User: What surface does this minibinder cover on its target, a DUF4154 domain-containing protein from Pseudomonadota?

Target: MNFIGMRRLALTLFLLAAQVFHGQTATAQNMPSEQSVRAAMVFNFLKFTEFPPESIANTEQIRLCMAVGDSRQEEALAALSGRKVWGRELAVVHLAGRGDDCHVLYVDLRQRWNAAEERRTFLRTLTISAYPGFARDGGMIEIALREDGARFDINLAEGRRAGFRFSPQLLRLARHVYE

Starting binder: MDPFDGDESKKDLVELLVFMLVPIINHAARQENAEEILKKVLRKVVKSMKELGVDFDKYADDFAENFKAYADEETLGAYALAFKLLGELWEESK

Predicted structure:
Amino acid sequence: MNFIGMRRLALTLFLLAAQVFHGQTATAQNMPSEQSVRAAMVFNFLKFTEFPPESIANTEQIRLCMAVGDSRQEEALAALSGRKVWGRELAVVHLAGRGDDCHVLYVDLRQRWNAAEERRTFLRTLTISAYPGFARDGGMIEIALREDGARFDINLAEGRRAGFRFSPQLLRLARHVYE
Amino acid sequence: MDPFDGDESKKDLVELLVFMLVPIINHAARQENAEEILKKVLRKVVKSMKELGVDFDKYADDFAENFKAYADEETLGAYALAFKLLGELWEESK
Repeated sequence: MNFIGMRRLALTLFLLAAQVFHGQTATAQNMPSEQSVRAAMVFNFLKFTEFPPESIANTEQIRLCMAVGDSRQEEALAALSGRKVWGRELAVVHLAGRGDDCHVLYVDLRQRWNAAEERRTFLRTLTISAYPGFARDGGMIEIALREDGARFDINLAEGRRAGFRFSPQLLRLARHVYE
Repeated sequence: MDPFDGDESKKDLVELLVFMLVPIINHAARQENAEEILKKVLRKVVKSMKELGVDFDKYADDFAENFKAYADEETLGAYALAFKLLGELWEESK
């Protein structure tokens, strides 16, 4: 197989597909909403994060609990329901109480986060947020959307404490890794 | 049997790399200096791909599919340019 020929073929097919479309101007709102980008980032993190074996060994679902007030963010995260990761179906639910079995917890705001309290309540839960300072505040993965790309920070110490293993590749792509 | 060392993990990494580029590609689509903007960022992506063991030649179809997936009628040119430049910069880095 000719690698140069493979790249030319893939590039040619891509460029030919572009020639079928006519440019539209004006309202070119092709940027996904910030809420959709955050949800997509969450799903990607799950693919690169190994859960504690004891937390998912006997379940067919991974439960993602939302502590979110913004309905657009809620809808974007809820759209992840039914997708598969680690051979399990993702089930996105509202956080009902501290006794919930959550494999993943997404919080939207600093006021919904208390590291000491959540550490006692959610012993084996992957915690994710986009509020600035989340990873420094004892959260595990912080999303940071920027003009030059989507970025993220990882609190490796907190992840390890809860039994999570982040892929070495994910760690290399992180903006900051807190040890 | 590390789940992060397989071919499927590399394809997931391609998806993540392209997704992380979406904001800058969409920005470049609205700029006259799109090629300059994209080259600057994509040189860093090539460096990351080498460190991560993501061989462009092996995963070119996966890159093309992911770039195409985020494009629409107005941005398709910028995504096609990003894919073309990534391949060129990868070849230059050998």

Expert: Its first helix lies across a largely hydrophobic face that includes target V37, M41, F48 and L173, with K47 offering a positive charge. Its N-terminal loop reaches target W86, and its third and fourth helices meet target F14. All structures and binding effects here are computed, and none is measured. Each step is compared with the parent, meaning the best design so far.

User: Can you tell me whether K84->L makes this a weaker or a stronger binder?

Expert: A weaker one, by prediction. Binder K84, in helix 4, has no lasting contact with the target, and leucine only grazes target R7. The binder also shifts on the target, though the local contacts do not explain why. The starting design remains the parent.

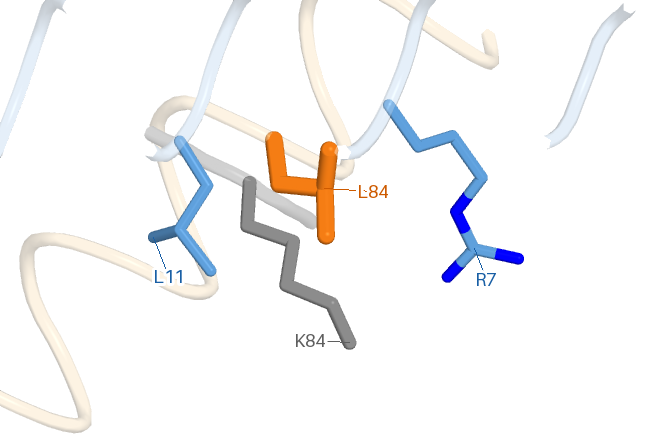
K84->L near target R7 and L11, with the old side chain gray, the new one orange and target residues blue. These views use one predicted model apiece and draw its polar contacts as dashes; the description keeps to bonds found in a majority of the models.

User: Should I expect F4->W to leave binding intact, or change it?

Expert: Expect a change for the better. In the binder's N-terminal loop, phenylalanine rests against target F48, T49, E50, W86, R165 and S167. Tryptophan keeps these neighbors, reaches target F166 and P168, and hydrogen-bonds to the backbone of target K47. Its larger ring probably fills the site better, and it has an NH donor that phenylalanine lacks. W4 is carried forward.

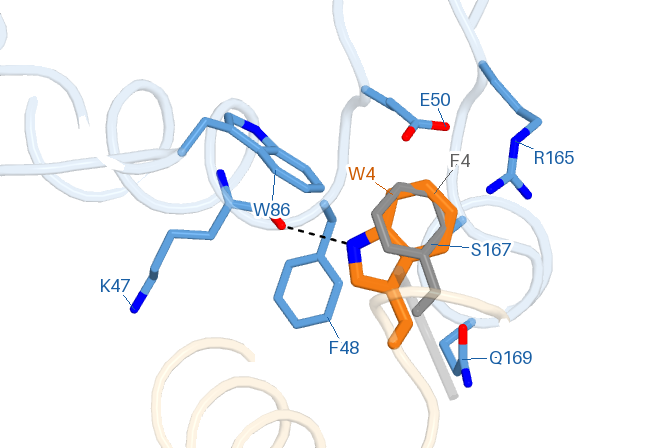
F4->W among target K47, F48, E50, W86, R165 and S167.

User: Is W4->S harmful or helpful?

Expert: Very harmful, according to the prediction. Serine holds none of tryptophan's contacts, and binder P3 loses its contact with target W86 too. This suggests that the large ring anchors the surrounding loop. W4 stays.

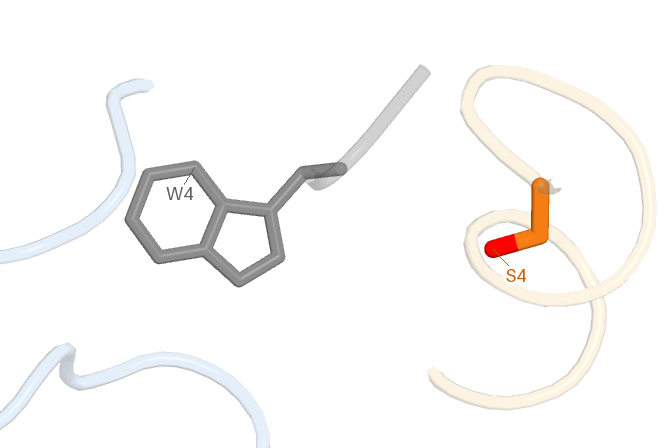
W4->S, with the old binder overlaid on the new pose and no target residue close enough to draw.

User: Would the binder bind better or worse after I24->A?

Expert: Better, as modelled. Both residues sit against target D148 from helix 1, so the contacts alone do not explain the gain. A small methyl group may be easier to fit beside that charged loop than a branched hydrophobic chain. A24 joins W4 in the parent.

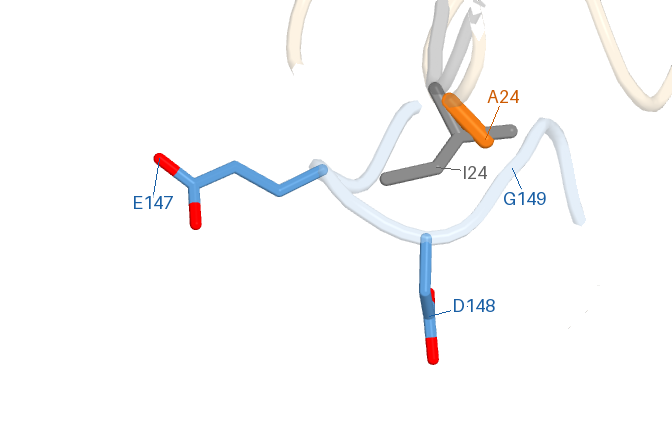
I24->A beside target E147, D148 and G149, with the old binder overlaid on the new pose.

User: I'm curious whether E15->W leaves the target bound more or less firmly than the parent does.

Expert: Less firmly, the prediction says. Binder E15, in helix 1, lies against target N44 and forms a salt bridge with target K47, whereas tryptophan merely brushes N44. Target A150 also gains contact with binder M20 and loses it with binder P3. A bulky ring seems a poor match for this polar spot, and E15 stays.

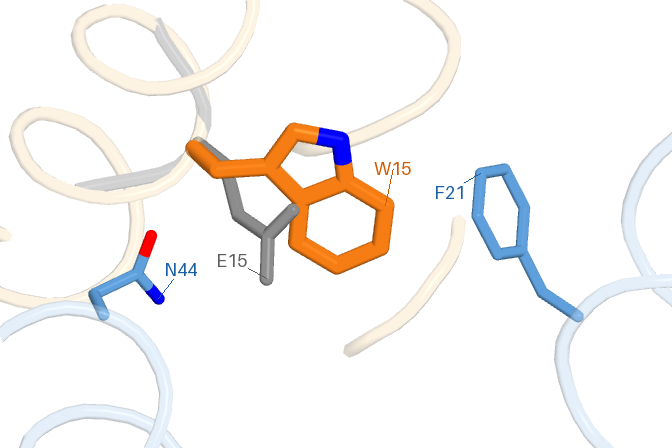
E15->W with target F21 and N44, the old binder overlaid on the new pose.

User: Does L76->K make it a weaker or a stronger binder?

Expert: Neither, as predicted binding is equivalent. Leucine in helix 4 touches target Q19, while lysine finds no stable partner, so that contact appears to contribute little. The parent keeps L76.

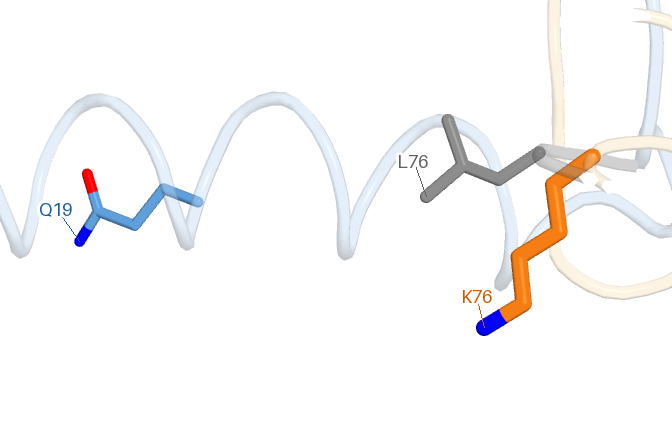
L76->K near target Q19.

User: Should L17->M leave binding intact, or change it?

Expert: It is expected to leave it intact. Leucine in helix 1 rests on target L173. Methionine only skims that residue, while binder F67 picks up target F14. These differences may offset each other or simply be small. The mutation is not kept.

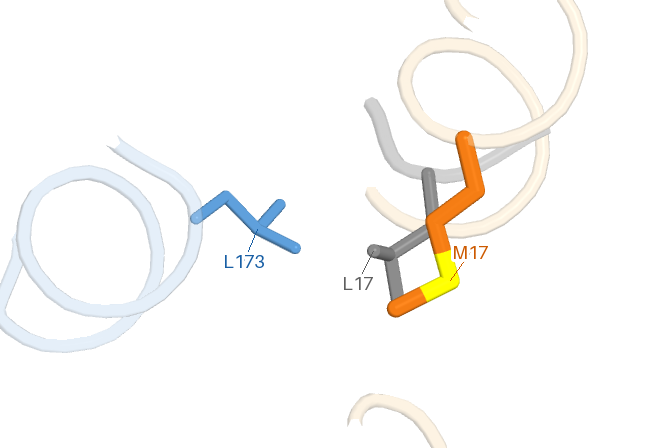
L17->M beside target L173.

User: Is D72->A helpful or harmful?

Expert: Neither, by prediction. Binder D72, in the loop before helix 4, lies against target N30, which alanine hardly reaches. Close contact there seems dispensable, and the parent is unchanged.

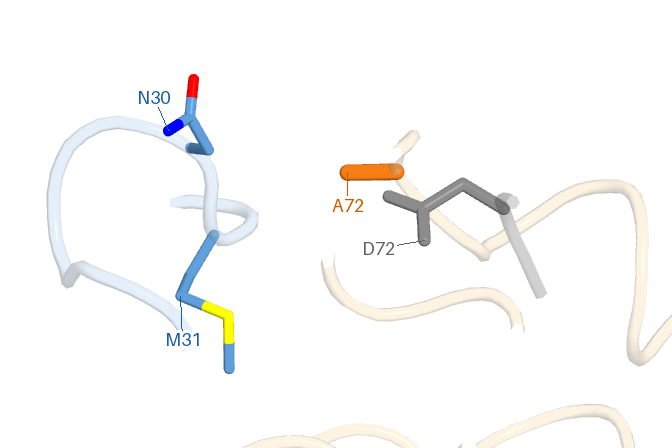
D72->A near target N30 and M31.

User: Would binding be better or worse after N26->M?

Expert: Neither, it is modelled as similar. Asparagine in helix 1 just brushes target M31 and P32, and methionine settles against both, as suits a longer nonpolar chain. Binder M20, L76 and A78 also gain contact with target A150, F14 and F21, respectively. The extra contact brings no clear predicted benefit, so N26 stays.

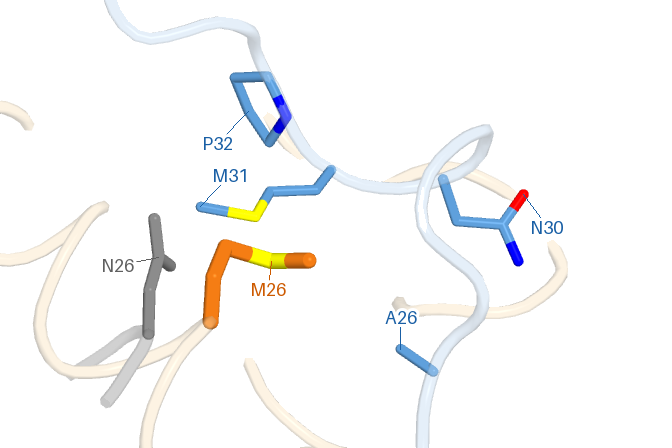
N26->M with target A26, N30, M31 and P32.

User: Does T75->V leave the target held more or less firmly?

Expert: Just as firmly, in the prediction. Threonine in helix 4 grazes target M31, while valine, similar in shape but nonpolar, sits against target A26 and M31. Elsewhere, binder E15 gains a hydrogen bond to target N44, and binder M20 and V22 meet target A150 and V37, respectively. The contacts do not show why this yields no gain. T75 stays.

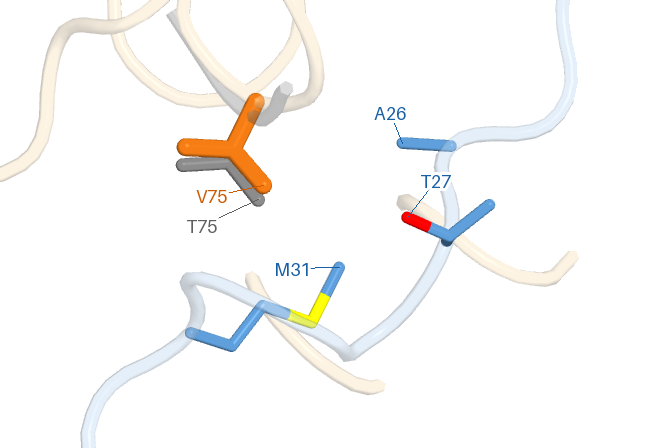
T75->V near target A26, T27 and M31, with the old binder overlaid on the new pose.

User: Can you tell me whether F19->V makes this a weaker or a stronger binder?

Expert: A stronger one, by prediction. Phenylalanine in helix 1 covers target V37, A40 and M41. Valine keeps A40 and M41, and binder V22 takes over V37. Binder E15 gains a hydrogen bond to target N44, and binder M20 reaches target A150. The smaller side chain may let the helix seat more comfortably, but the same added contacts appear without benefit in the previous step, so they are not a full explanation. V19 is carried forward with W4 and A24.

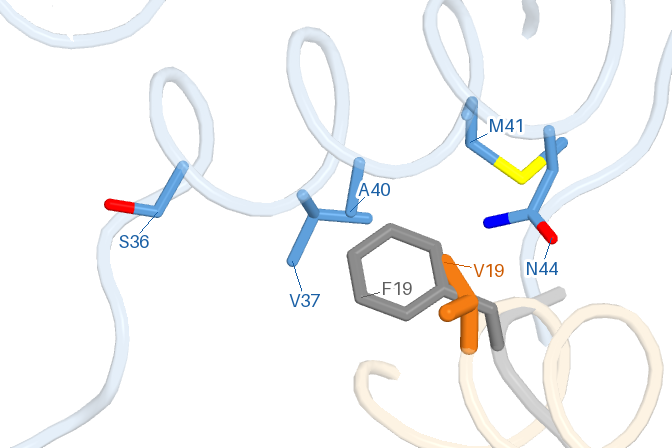
F19->V among target S36, V37, A40, M41 and N44.

User: Should I expect E15->Q to change binding, or leave it intact?

Expert: Expect it to stay intact. Glutamate hydrogen-bonds to target N44 and pairs with the charge of target K47. Glutamine replaces these interactions with a hydrogen bond to K47. Set beside the tryptophan result, this suggests that a modestly sized polar side chain matters more than the charge. The parent keeps E15.

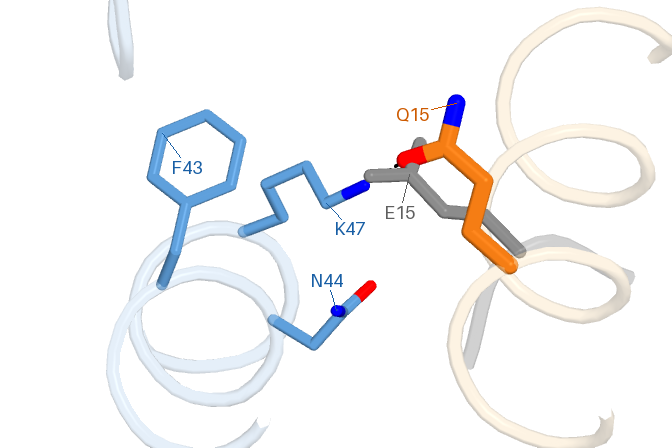
E15->Q with target F43, N44 and K47.

User: Is L76->N harmful or helpful?

Expert: Neither, as computed. In the current parent this helix 4 leucine has no persistent target contact, nor does asparagine, although binder Y70 now meets target P32. As with lysine, the position seems to tolerate a polar residue. L76 stays.

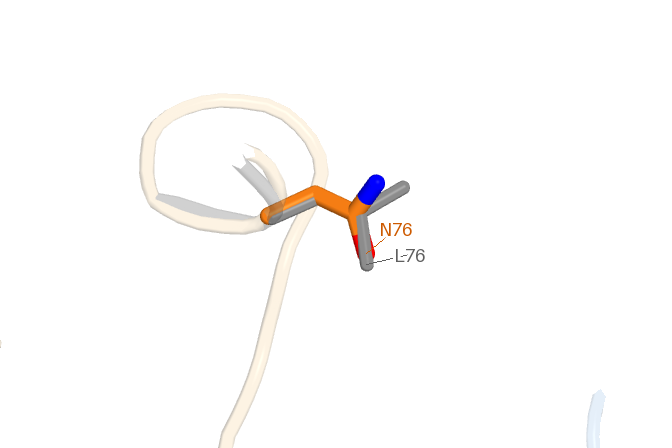
L76->N, with the old binder overlaid on the new pose and no target residue near enough to draw.

User: Would the binder do better or worse after M20->R?

Expert: Neither, predicted binding is similar. Methionine in helix 1 nestles against target M41, A150 and F152, and arginine against target M41 and L173. Both form a backbone-to-backbone hydrogen bond with target A150. Binder A34 and A78 also gain target F21, and binder A64 gains target F14. Arginine's long nonpolar stem may stand in for methionine while the backbone bond holds. M20 stays.

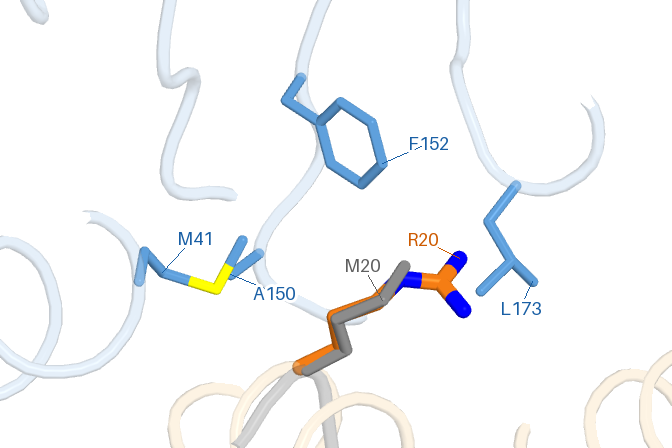
M20->R among target M41, A150, F152 and L173.

User: I'm curious whether K68->G leaves the target bound more or less firmly.

Expert: Just as firmly, as modelled. Lysine in helix 3 leans on target F14, and glycine, with no side chain, loses that contact. It apparently adds little, and the parent is unchanged.

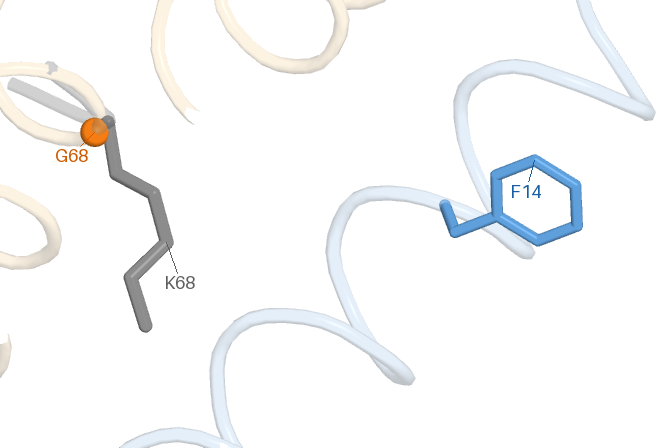
K68->G near target F14.

User: Does D72->G make it a weaker or a stronger binder?

Expert: Neither, it is predicted to be equivalent. In this parent the loop aspartate only skims target N30, M31 and P32, and glycine grazes just N30. Binder Y70 and T75 gain contact with target P32 and M31, respectively. Like alanine, glycine suggests that this side chain is not needed. The mutation is not kept.

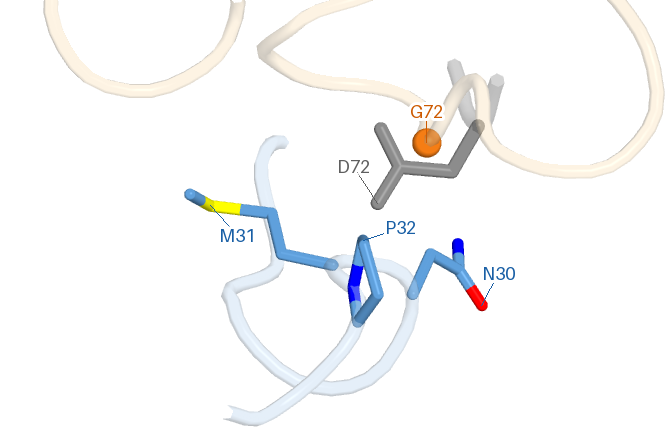
D72->G near target N30, M31 and P32.

User: Which design comes out best overall?

Expert: The one carrying F4->W, F19->V and I24->A. Its predicted binding is far better than the starting design's, and its interface is modelled with confidence.

Its sequence: MDPWDGDESKKDLVELLVVMLVPAINHAARQENAEEILKKVLRKVVKSMKELGVDFDKYADDFAENFKAYADEETLGAYALAFKLLGELWEESK

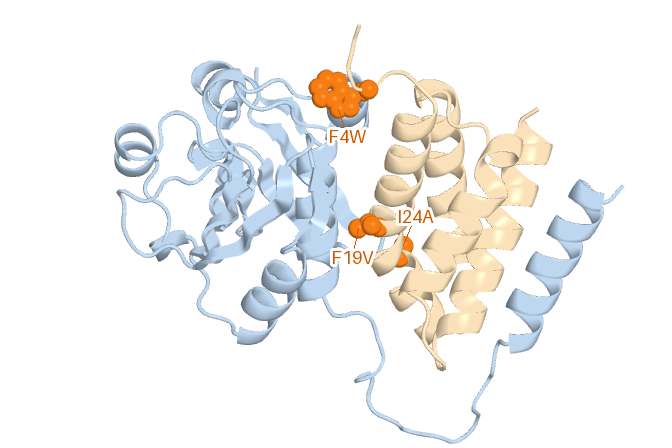
The whole final complex, with the target pale blue, the binder pale orange and side chains that differ from the start as orange spheres.

User: What does this target want from a binder?

Expert: The predictions favor a large aromatic anchor at binder position 4, with tryptophan the best residue tried, set among target F48, W86 and R165 through P168 and bonded to the backbone of target K47.

Helix 1 carries most of the remaining interface. There they favor compact nonpolar residues: valine at 19 against target A40 and M41, and alanine at 24 beside target D148. Position 15 suits a polar partner for target K47, either glutamate or glutamine. Position 17 accepts leucine or methionine, and 20 methionine or arginine. Binder D12 pairs with target K47, and binder L13, L16 and L52 cover the patch around target F48 and L173, though no mutation tests these. The changes tried at binder 26, 68, 72, 75 and 76 make little predicted difference.

The predictions argue against shrinking the anchor to serine above all, and also against tryptophan at 15, the bulkier starting residues at 19 and 24, and leucine at 84.